Researcher: The target is the 16S rRNA (guanine(966)-N(2))-methyltransferase RsmD from Alphaproteobacteria, and the binder is a 67-residue minibinder.
Target sequence: MRIISGSKKGHSIFSHKDKDVRPLSDKNRETIFNILTHGKEIINTGFQIEESNVLDLFAGTGSFSFEALSRGANSATMVENNDQIINLIYKSANKLGLTDQISVLNENACSFESISDKPKFNLVYIDPPYNKNLVARSIKNILKKNLINKNSILVIEEERKSKDILIPELKIERVKELGISKFSFYKLI
Starting binder, the first parent: PYEQVAERMRLVSRFLRREGNYTLQQQHALGRLGYIMALERVPDAEAERVLAAALARLREEARRARR

Backbone model:
């Protein structure tokens, strides 16, 4: 996996297995960030990646977070509970010179508690393994902890054929289908 | 050298959960400090004392900045 744009463009991050990086994942990341930077629905809200604080649930090796930081995000908080993957995140952050801009919560993404209820995140990414209950539970936890505000964008990756998740507090700003995936961009009502 | 980082991040997470009431900047500073202490193989009991002292210092600096 290689960072697509920004100050770290072209640099790779460490992965659990070299063959775990799939072409559709890189294309999906490019599509997401093109929408975040150029999509009229998103731009019209006043959202910017620059100076944003990112919350990356189900972070994996951190590809979303490192891309956002390369594009000028202020910080990335990643939730990941696999020890080997956490070690790779910090190895990548050290290689990229980004250790001062990240933190990793070694906790469950649906119930993490080591984060103050006062921080606000401008950009939230949710890409769990195929399970709609994980998405709904993680959103409920985010709302319960008051981690987002009216300026925040939530990006959720799901299977294309899945029904939209209905959360009364959120509205859909954009939906993009790409391959077998669907990306939904939400804001607080 | 990196295999101890995940354990240290669990220690940092537990510390932050007990403390509460910290800014995102303070959270990141303690995370970085935890990462350094993992690389230097600082024992857990000492690491907890270092985190507590660092958070106290960061809170005092924040109070001074508001004056």
């Amino acid at each position: 996996m290689r960072i697509i744009s920004g100050s770290k463009k072209g640099h790779s991050i460490f992965s659990h297995k070299d063959k775990d990086v799939r072409p559709l994942s890189d294309k999906n990341r490019e599509t997401i960030f093109n929408i975040l930077t150029h999509g009229k629905e998103i731009i019209n809200t006043g959202f910017q990646i620059e100076e944003s604080n990112v919350l990356d649930l189900f972070a994996g090796t951190g590809s979303f977070s490192f891309e956002a930081l390369s594009r000028g995000a202020n910080s990335a908080t990643m939730v990941e509970n696999n020890d080997q993957i956490i070690n790779l995140i910090y190895k990548s952050a050290n290689k990229l010179g980004l250790t001062d801009q990240i933190s990793v919560l070694n906790e469950n993404a649906c119930s993490f508690e080591s984060i103050s209820d006062k921080p606000k995140f401008n950009l939230v990414y949710i890409d769990p393994p195929y399970n709609k209950n994980l998405v709904a539970r993680s959103i409920k936890n985010i709302l319960k902890k008051n981690l987002i505000n009216k300026n925040s964008i939530l990006v959720i990756e799901e299977e294309r054929k899945s029904k939209d998740i209905l959360i009364p507090e959120l509205k859909i700003e954009r939906v993009k289908e790409l391959g077998i995936s669907k990306f939904s961009f939400y804001k607080l009502i | 050298p990196y295999e101890q980082v995940a354990e240290r991040m669990r220690l940092v997470s537990r510390f932050l959960r007990r403390e509460g009431n910290y800014t995102l900047q303070q959270q990141h500073a303690l995370g970085r400090l935890g990462y350094i202490m993992a690389l230097e193989r600082v024992p857990d009991a000492e690491a907890e004392r270092v985190l507590a002292a660092a958070l106290a210092r960061l809170r005092e600096e924040a109070r001074r900045a508001r004056r």
The structures and the binding effects discussed here are all computed, and none has been measured. The first step makes three mutations in the binder: Y2R in the N-terminal loop, R10L in helix 1 and R32L in helix 2. What happens?

Modeller: The modelled interaction gets weaker, so the parent stays. In the parent, binder Y2 lies against target K91 and hydrogen-bonds to N94, while its backbone bonds to N87. R2 ends up among F14, K91, N94 and K95, and its positive charge probably sits poorly beside two lysines. L10 gives up a salt bridge with target D83, and L32 gives up one with D100. The whole pose also shifts, so the loss can't be assigned to any one mutation.

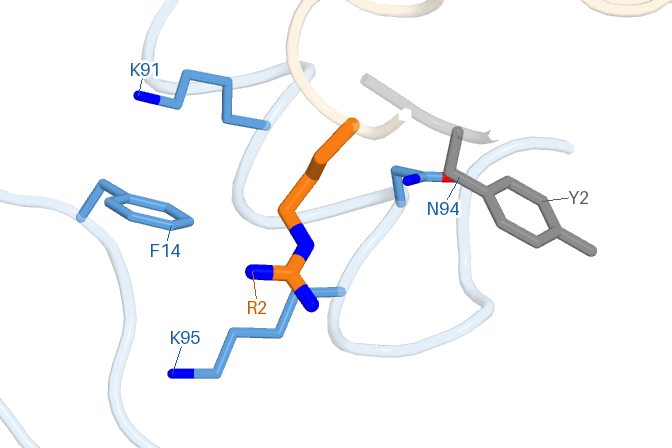
Close-up of Y2R, with the old side chain gray, the new one orange and target residues F14, K91, N94 and K95 blue. Each close-up shows one of several predicted models, with close polar atoms joined by dashes; the discussion ignores those that don't recur across predictions.

Researcher: Next is a single mutation in helix 2 of the binder, Q27R. How does the parent take it?

Modeller: It is expected to be a weaker binder, and the parent is kept. Q27 hydrogen-bonds to target S103. The model finds no position for R27 that it trusts, so the new contacts can't be read. A likely reason is that a longer, charged side chain doesn't fit where a neutral one did.

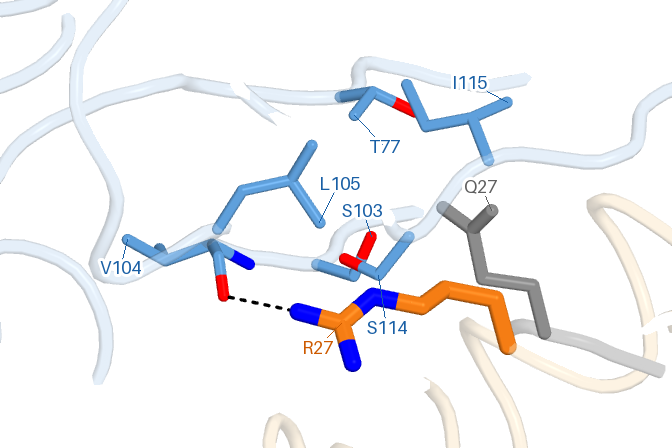
Close-up of Q27R, with target residues T77, S103, V104, L105, S114 and I115.

Researcher: Another step combines Y2H in the loop, R10Y in helix 1 and L24S at the start of helix 2. What is the outcome?

Modeller: Predicted affinity decreases sharply, and the parent is unchanged. L24 rests against target N53, P119 and F121, a largely hydrophobic contact that a small, polar serine would be expected to fill badly. Y2 and R10 also have their own contacts to lose, with K91 and N94 for the first and D83 for the second. None of the three new side chains is placed reliably, so their shares of the damage stay unknown.

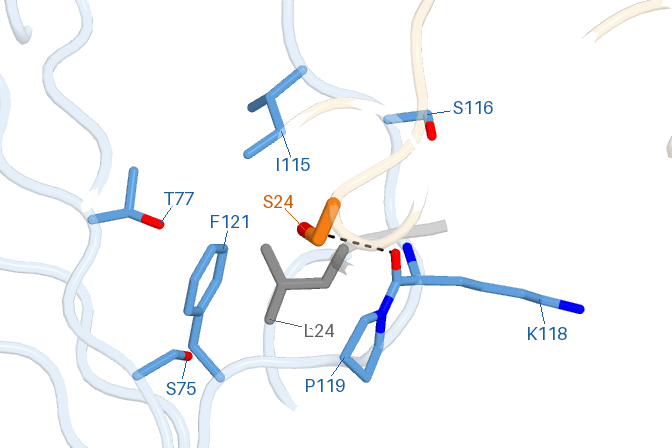
Close-up of L24S, with target residues S75, T77, I115, S116, K118, P119 and F121.

Researcher: What about V5Q, near the start of helix 1?

Modeller: This mutation is predicted to be damaging, so it isn't carried forward. V5 sits against the aromatic ring of target Y90. Glutamine is polar and probably a poorer partner for that ring. Its modelled position is uncertain, so this rests mainly on what valine was doing.

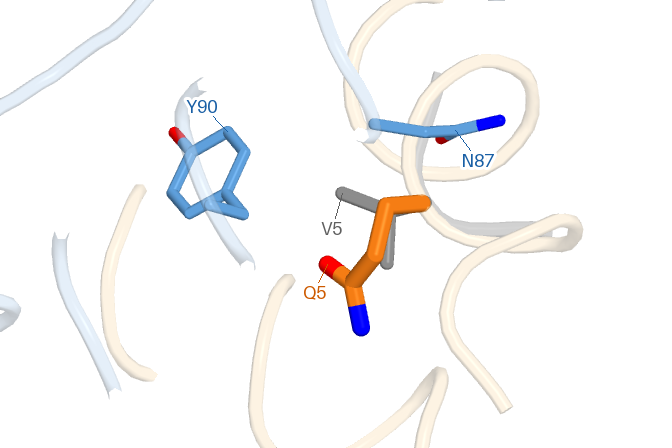
Close-up of V5Q, with target residues N87 and Y90.

Researcher: One residue earlier in helix 1 is Q4. What does Q4K do?

Modeller: It is expected to enhance affinity by a large margin, and the design with K4 becomes the parent. The contacts don't explain why: neither Q4 nor K4 has a steady contact with the target. The mutation adds a positive charge, which could act at a distance, but nothing in the modelled interface confirms that.

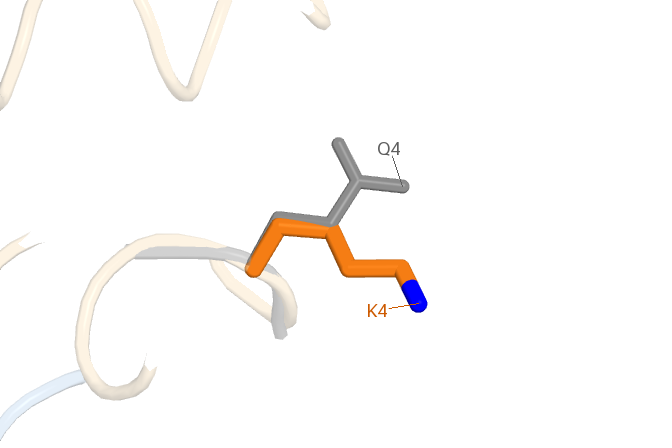
Close-up of Q4K, where no target residue is close enough to be drawn.

Researcher: With K4 in place, the next mutation is A6G, also in helix 1. Does removing that methyl group matter?

Modeller: Yes, the modelled interaction gets stronger, and G6 is carried forward. A6 touches target D83 and I86, and its backbone hydrogen-bonds to N87 and N106. G6 loses the side-chain contact but keeps both backbone bonds. Nearby, the backbone of V5 now bonds to N87, and M9 reaches I86. Perhaps the smaller residue lets this stretch of helix settle closer to the target.

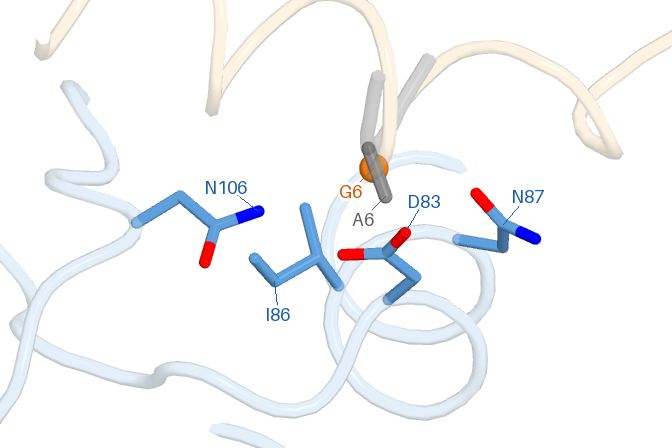
Close-up of A6G, with target residues D83, I86, N87 and N106.

Researcher: Now the far end of the binder: R67Q, at the C-terminal residue. What changes?

Modeller: Predicted affinity stays about where it was, and the parent is retained. Neither R67 nor Q67 has a steady contact with the target, so losing this positive charge seems to matter little.

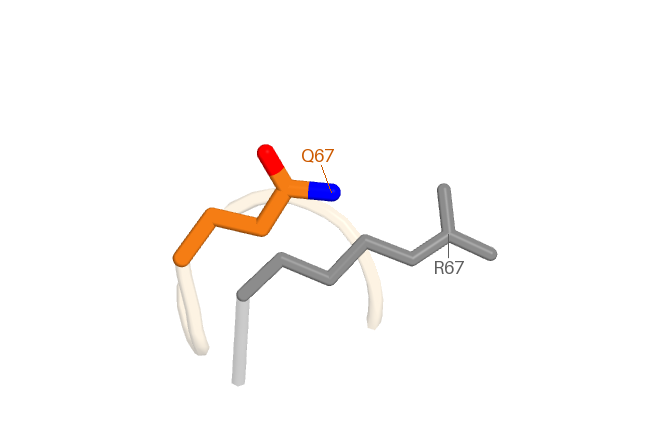
Close-up of R67Q, where no target residue is close enough to be drawn.

Researcher: Back in helix 1, how does M9S compare with the parent?

Modeller: It is expected to reduce affinity, so M9 stays. The methionine lies against target I86 and Y90. Serine makes only slight contact with I86, V104 and N106, and its contact with Y90 is gone. The likely cause is that a short, polar side chain covers too little of this hydrophobic patch.

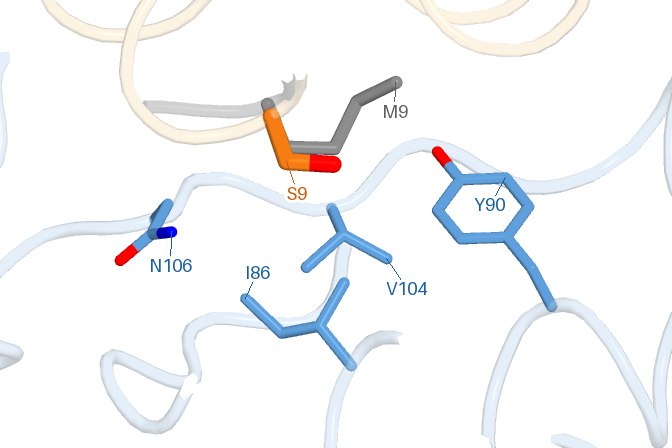
Close-up of M9S, with target residues I86, Y90, V104 and N106.

Researcher: The next step has three mutations: Y2L and V5T at the N-terminal end, and Y22F in the loop before helix 2. What do they do together?

Modeller: Together they are predicted to be strongly damaging, and the parent stands. L2 still touches K91 but loses Y90, N94 and the hydrogen bond to N94. T5 keeps its contact with Y90 and its backbone bond to N87. F22 lacks the hydroxyl of tyrosine, and the side-chain bond to the backbone of target I115 disappears, although its own backbone now bonds to S116. Binder E7 also comes near target D83, placing two negative charges close together. Any of these might contribute, and the step doesn't separate them.

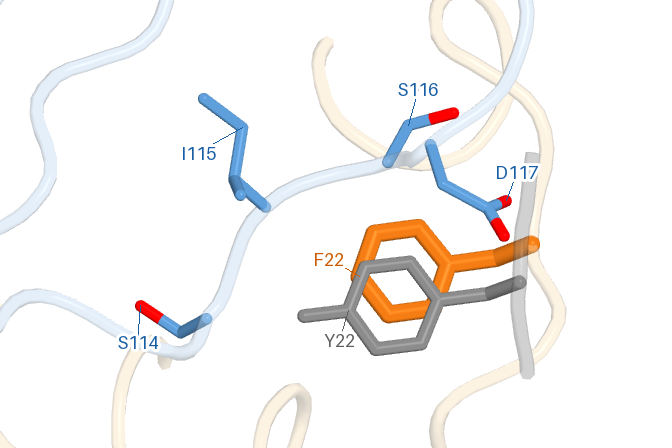
Close-up of Y22F, with target residues S114, I115, S116 and D117.

Researcher: Here is another change to that loop: N21P and Y22P, along with G31N in helix 2. How do they fare?

Modeller: The trio is predicted to be advantageous, and all three mutations enter the parent. P21 only grazes target I115. P22 gives up the tyrosine's contacts with I115 but stays against S116 and bonds to it through its backbone. N31 now touches S103, and its side chain hydrogen-bonds to the backbone of V104. L24 also gains contacts with S116 and K118. Prolines may stiffen the loop, but the step doesn't show whether they or N31 bring the gain.

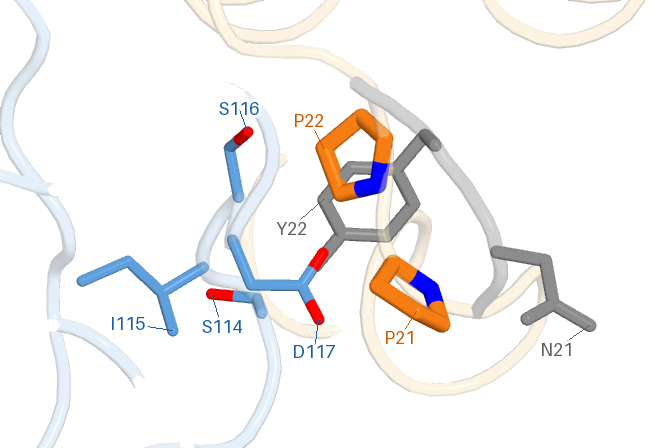
Close-up of Y22P and N21P, with target residues S114, I115, S116 and D117.

Researcher: On that parent, what does Y35K do in helix 2?

Modeller: The modelled interaction gets weaker, and Y35 is kept. The tyrosine sits against target Y90 and T99, whereas K35 holds on to Y90 alone. N31 picks up a hydrogen bond to Y90, but H28 loses one to S75. Swapping an aromatic ring for a flexible charged chain probably costs good packing here.

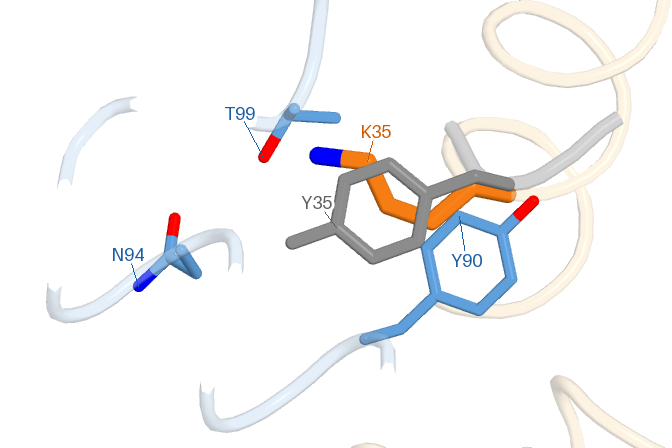
Close-up of Y35K, with target residues Y90, N94 and T99.

Researcher: E3D shortens an acidic side chain in the N-terminal loop. Is there an effect?

Modeller: It is predicted to be tolerated, with no real change, so the parent remains. The contact at this position is a hydrogen bond from the binder's backbone to target N87, and D3 keeps it. Since the side chain isn't what makes the bond, its length probably matters little.

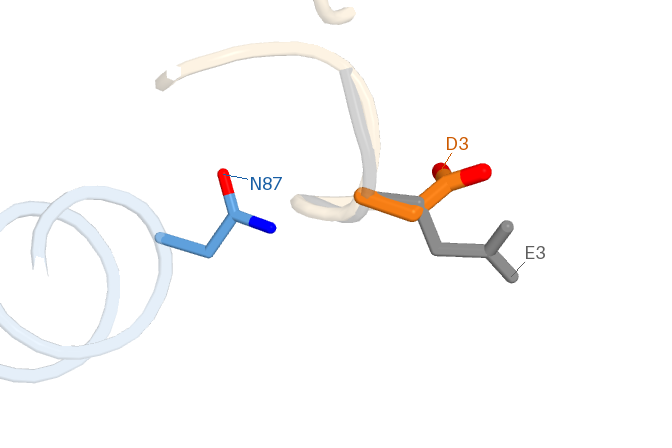
Close-up of E3D, with target residue N87.

Researcher: Position 9 comes up again, this time with a large aromatic residue: M9W. What is the result?

Modeller: It is expected to be a much weaker binder, and M9 stays in the parent. The model can't settle on a position for W9 near I86 and Y90. The tryptophan is hydrophobic, so its bulk is the likelier problem.

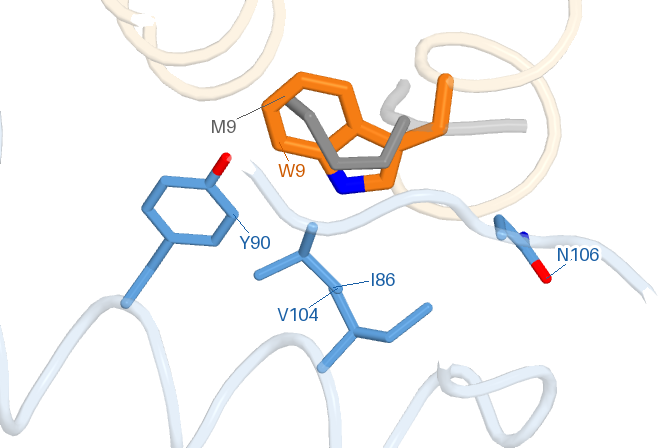
Close-up of M9W, with target residues I86, Y90, V104 and N106.

Researcher: Further along helix 1, S13Y also adds an aromatic ring. How does it do?

Modeller: Predicted affinity decreases by a large margin, so the parent is unchanged. The side chain of S13 hydrogen-bonds to the backbone of target N106 and touches E107. Y13 still touches E107 but bonds to the backbone of E113 instead. Meanwhile R17 loses its salt bridge with E107, and L24 loses its contact with N53. The larger side chain probably disturbs its surroundings more than its new bond repays.

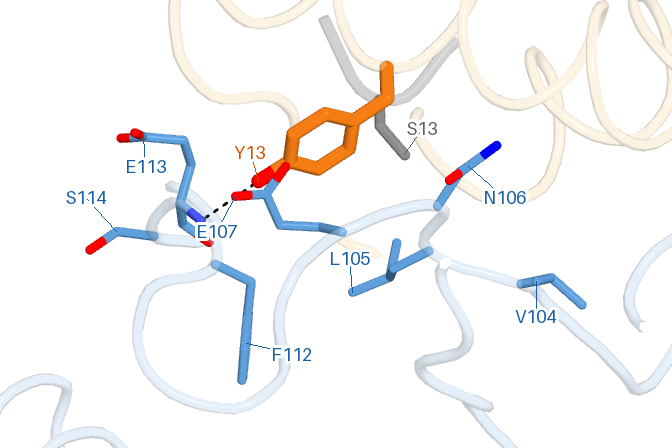
Close-up of S13Y, with target residues V104, L105, N106, E107, F112, E113 and S114.

Researcher: The next step joins G6S in helix 1, P22S in the loop and L24E in helix 2. What comes of it?

Modeller: The combination is predicted to be severely damaging, and none of it is kept. In the parent, L24 lies against N53, S116, P119 and F121, so a negative charge there is probably unwelcome. G6 and P22 both make backbone hydrogen bonds, to N87 and N106 and to S116 respectively. No new side chain has a dependable position, and the three effects can't be separated.

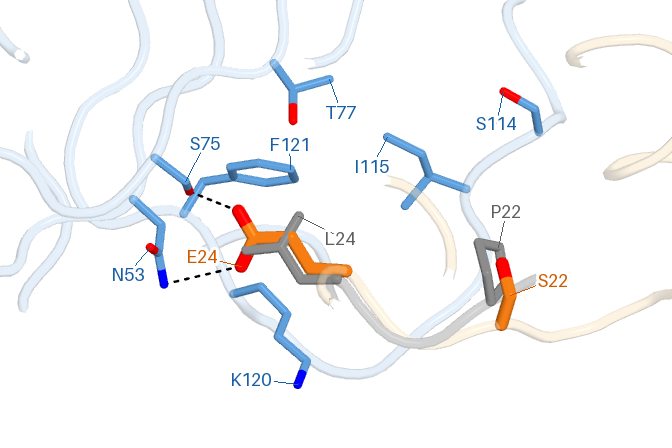
Close-up of L24E and P22S, with target residues N53, S75, T77, S114, I115, K120 and F121.

Researcher: R32L was part of the very first step. What does it do alone, on the present parent?

Modeller: Alone, it leaves predicted affinity about the same, and the parent keeps R32. The arginine has a salt bridge with target D100 and a hydrogen bond to T99. L32 loses both but still rests against the two residues. That contact may offset the lost polar interactions.

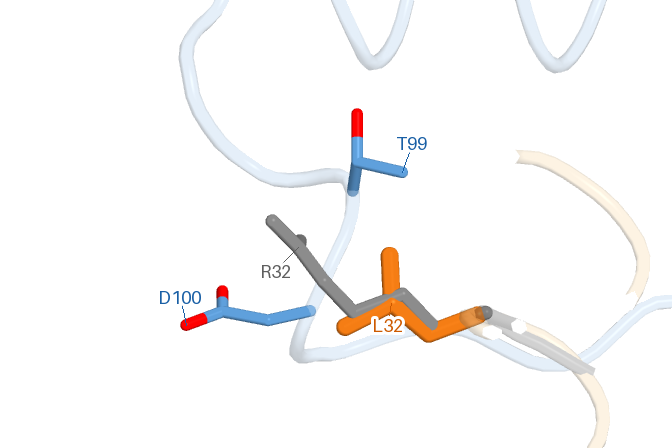
Close-up of R32L, with target residues T99 and D100.

Researcher: And N31S, at a position that changed earlier?

Modeller: This mutation is tolerated in the predictions, with no clear shift, so N31 remains. S31 still touches target S103 but loses the hydrogen bond to the backbone of V104, and Q27 loses its packing against S103. That bond to V104 therefore seems to add little overall.

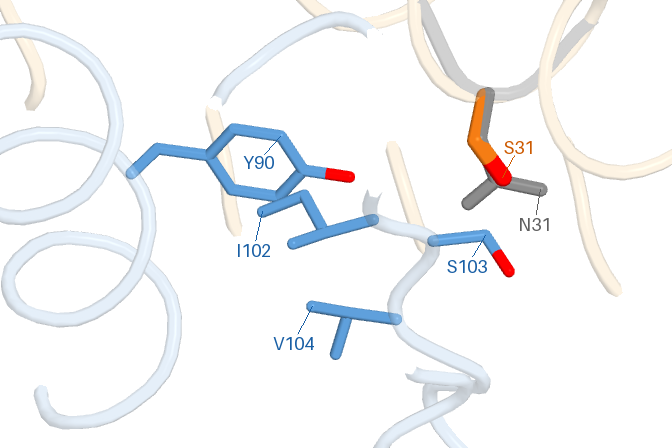
Close-up of N31S, with target residues Y90, I102, S103 and V104.

Researcher: Then comes a step with K4M and Q27E, plus Y35F. What is its effect?

Modeller: It is expected to reduce affinity greatly, and the parent stands. M4 removes the positive charge gained earlier. E27 keeps its bonds to S103 and the backbone of S116 but loses the one to T77. F35 still packs against Y90 and T99, and adds N94. Elsewhere, V5 and G6 each lose a backbone bond, to N87 and N106. The three mutations can't be told apart, though the lost charge at position 4 is a plausible contributor.

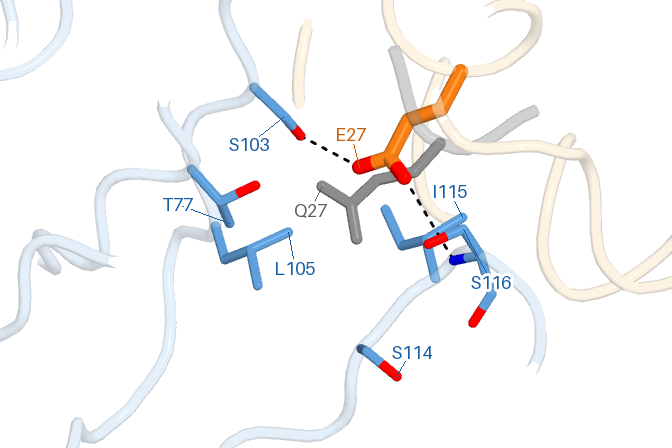
Close-up of Q27E, with target residues T77, S103, L105, S114, I115 and S116.

Researcher: Which design is best overall?

Modeller: It is the parent that has stood since the two prolines and N31 came in. It carries Q4K, A6G, N21P, Y22P and G31N, and is predicted to bind far more strongly than the starting design.
Best design: PYEKVGERMRLVSRFLRREGPPTLQQQHALNRLGYIMALERVPDAEAERVLAAALARLREEARRARR

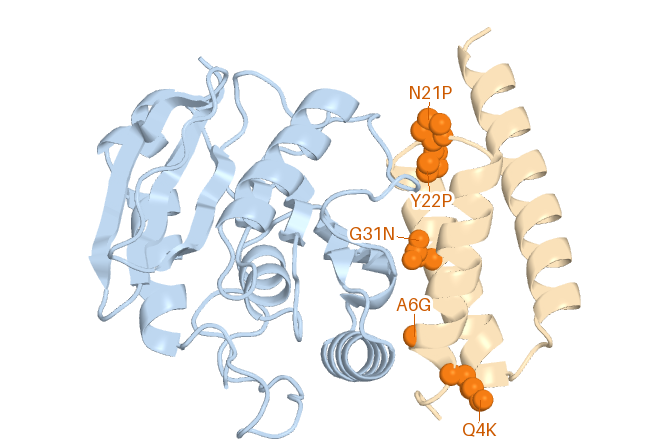
The whole final complex, with the target pale blue, the binder pale orange and the side chains that differ from the start as orange spheres.

Researcher: What does this target want from a binder?

Modeller: Around target I86 and Y90, the predictions favor hydrophobic side chains of moderate size: V5 and M9, with serine too small at position 9 and tryptophan apparently too big. Y35 adds an aromatic ring against Y90 and T99, and lysine is a poor substitute. Position 6 favors glycine, whose backbone bonds to N87 and N106, and position 13 favors a small serine over tyrosine.

L24 appears to need to stay hydrophobic beside N53, P119 and F121, and Y2 appears worth keeping near K91 and N94, though both were replaced only in combinations. The same doubt covers R10, which pairs with D83. At position 27, neutral glutamine suits S103 better than arginine does; glutamate was tried only alongside other mutations.

Positions 3, 31, 32 and 67 tolerate the single changes tried, so they offer some freedom. K4 is favored for reasons the contacts don't show, and the loop prolines are favored only as a set with N31. What the predictions advise against is bulk in tight spots, polar groups against the hydrophobic patch, and positive charge beside K91 and K95.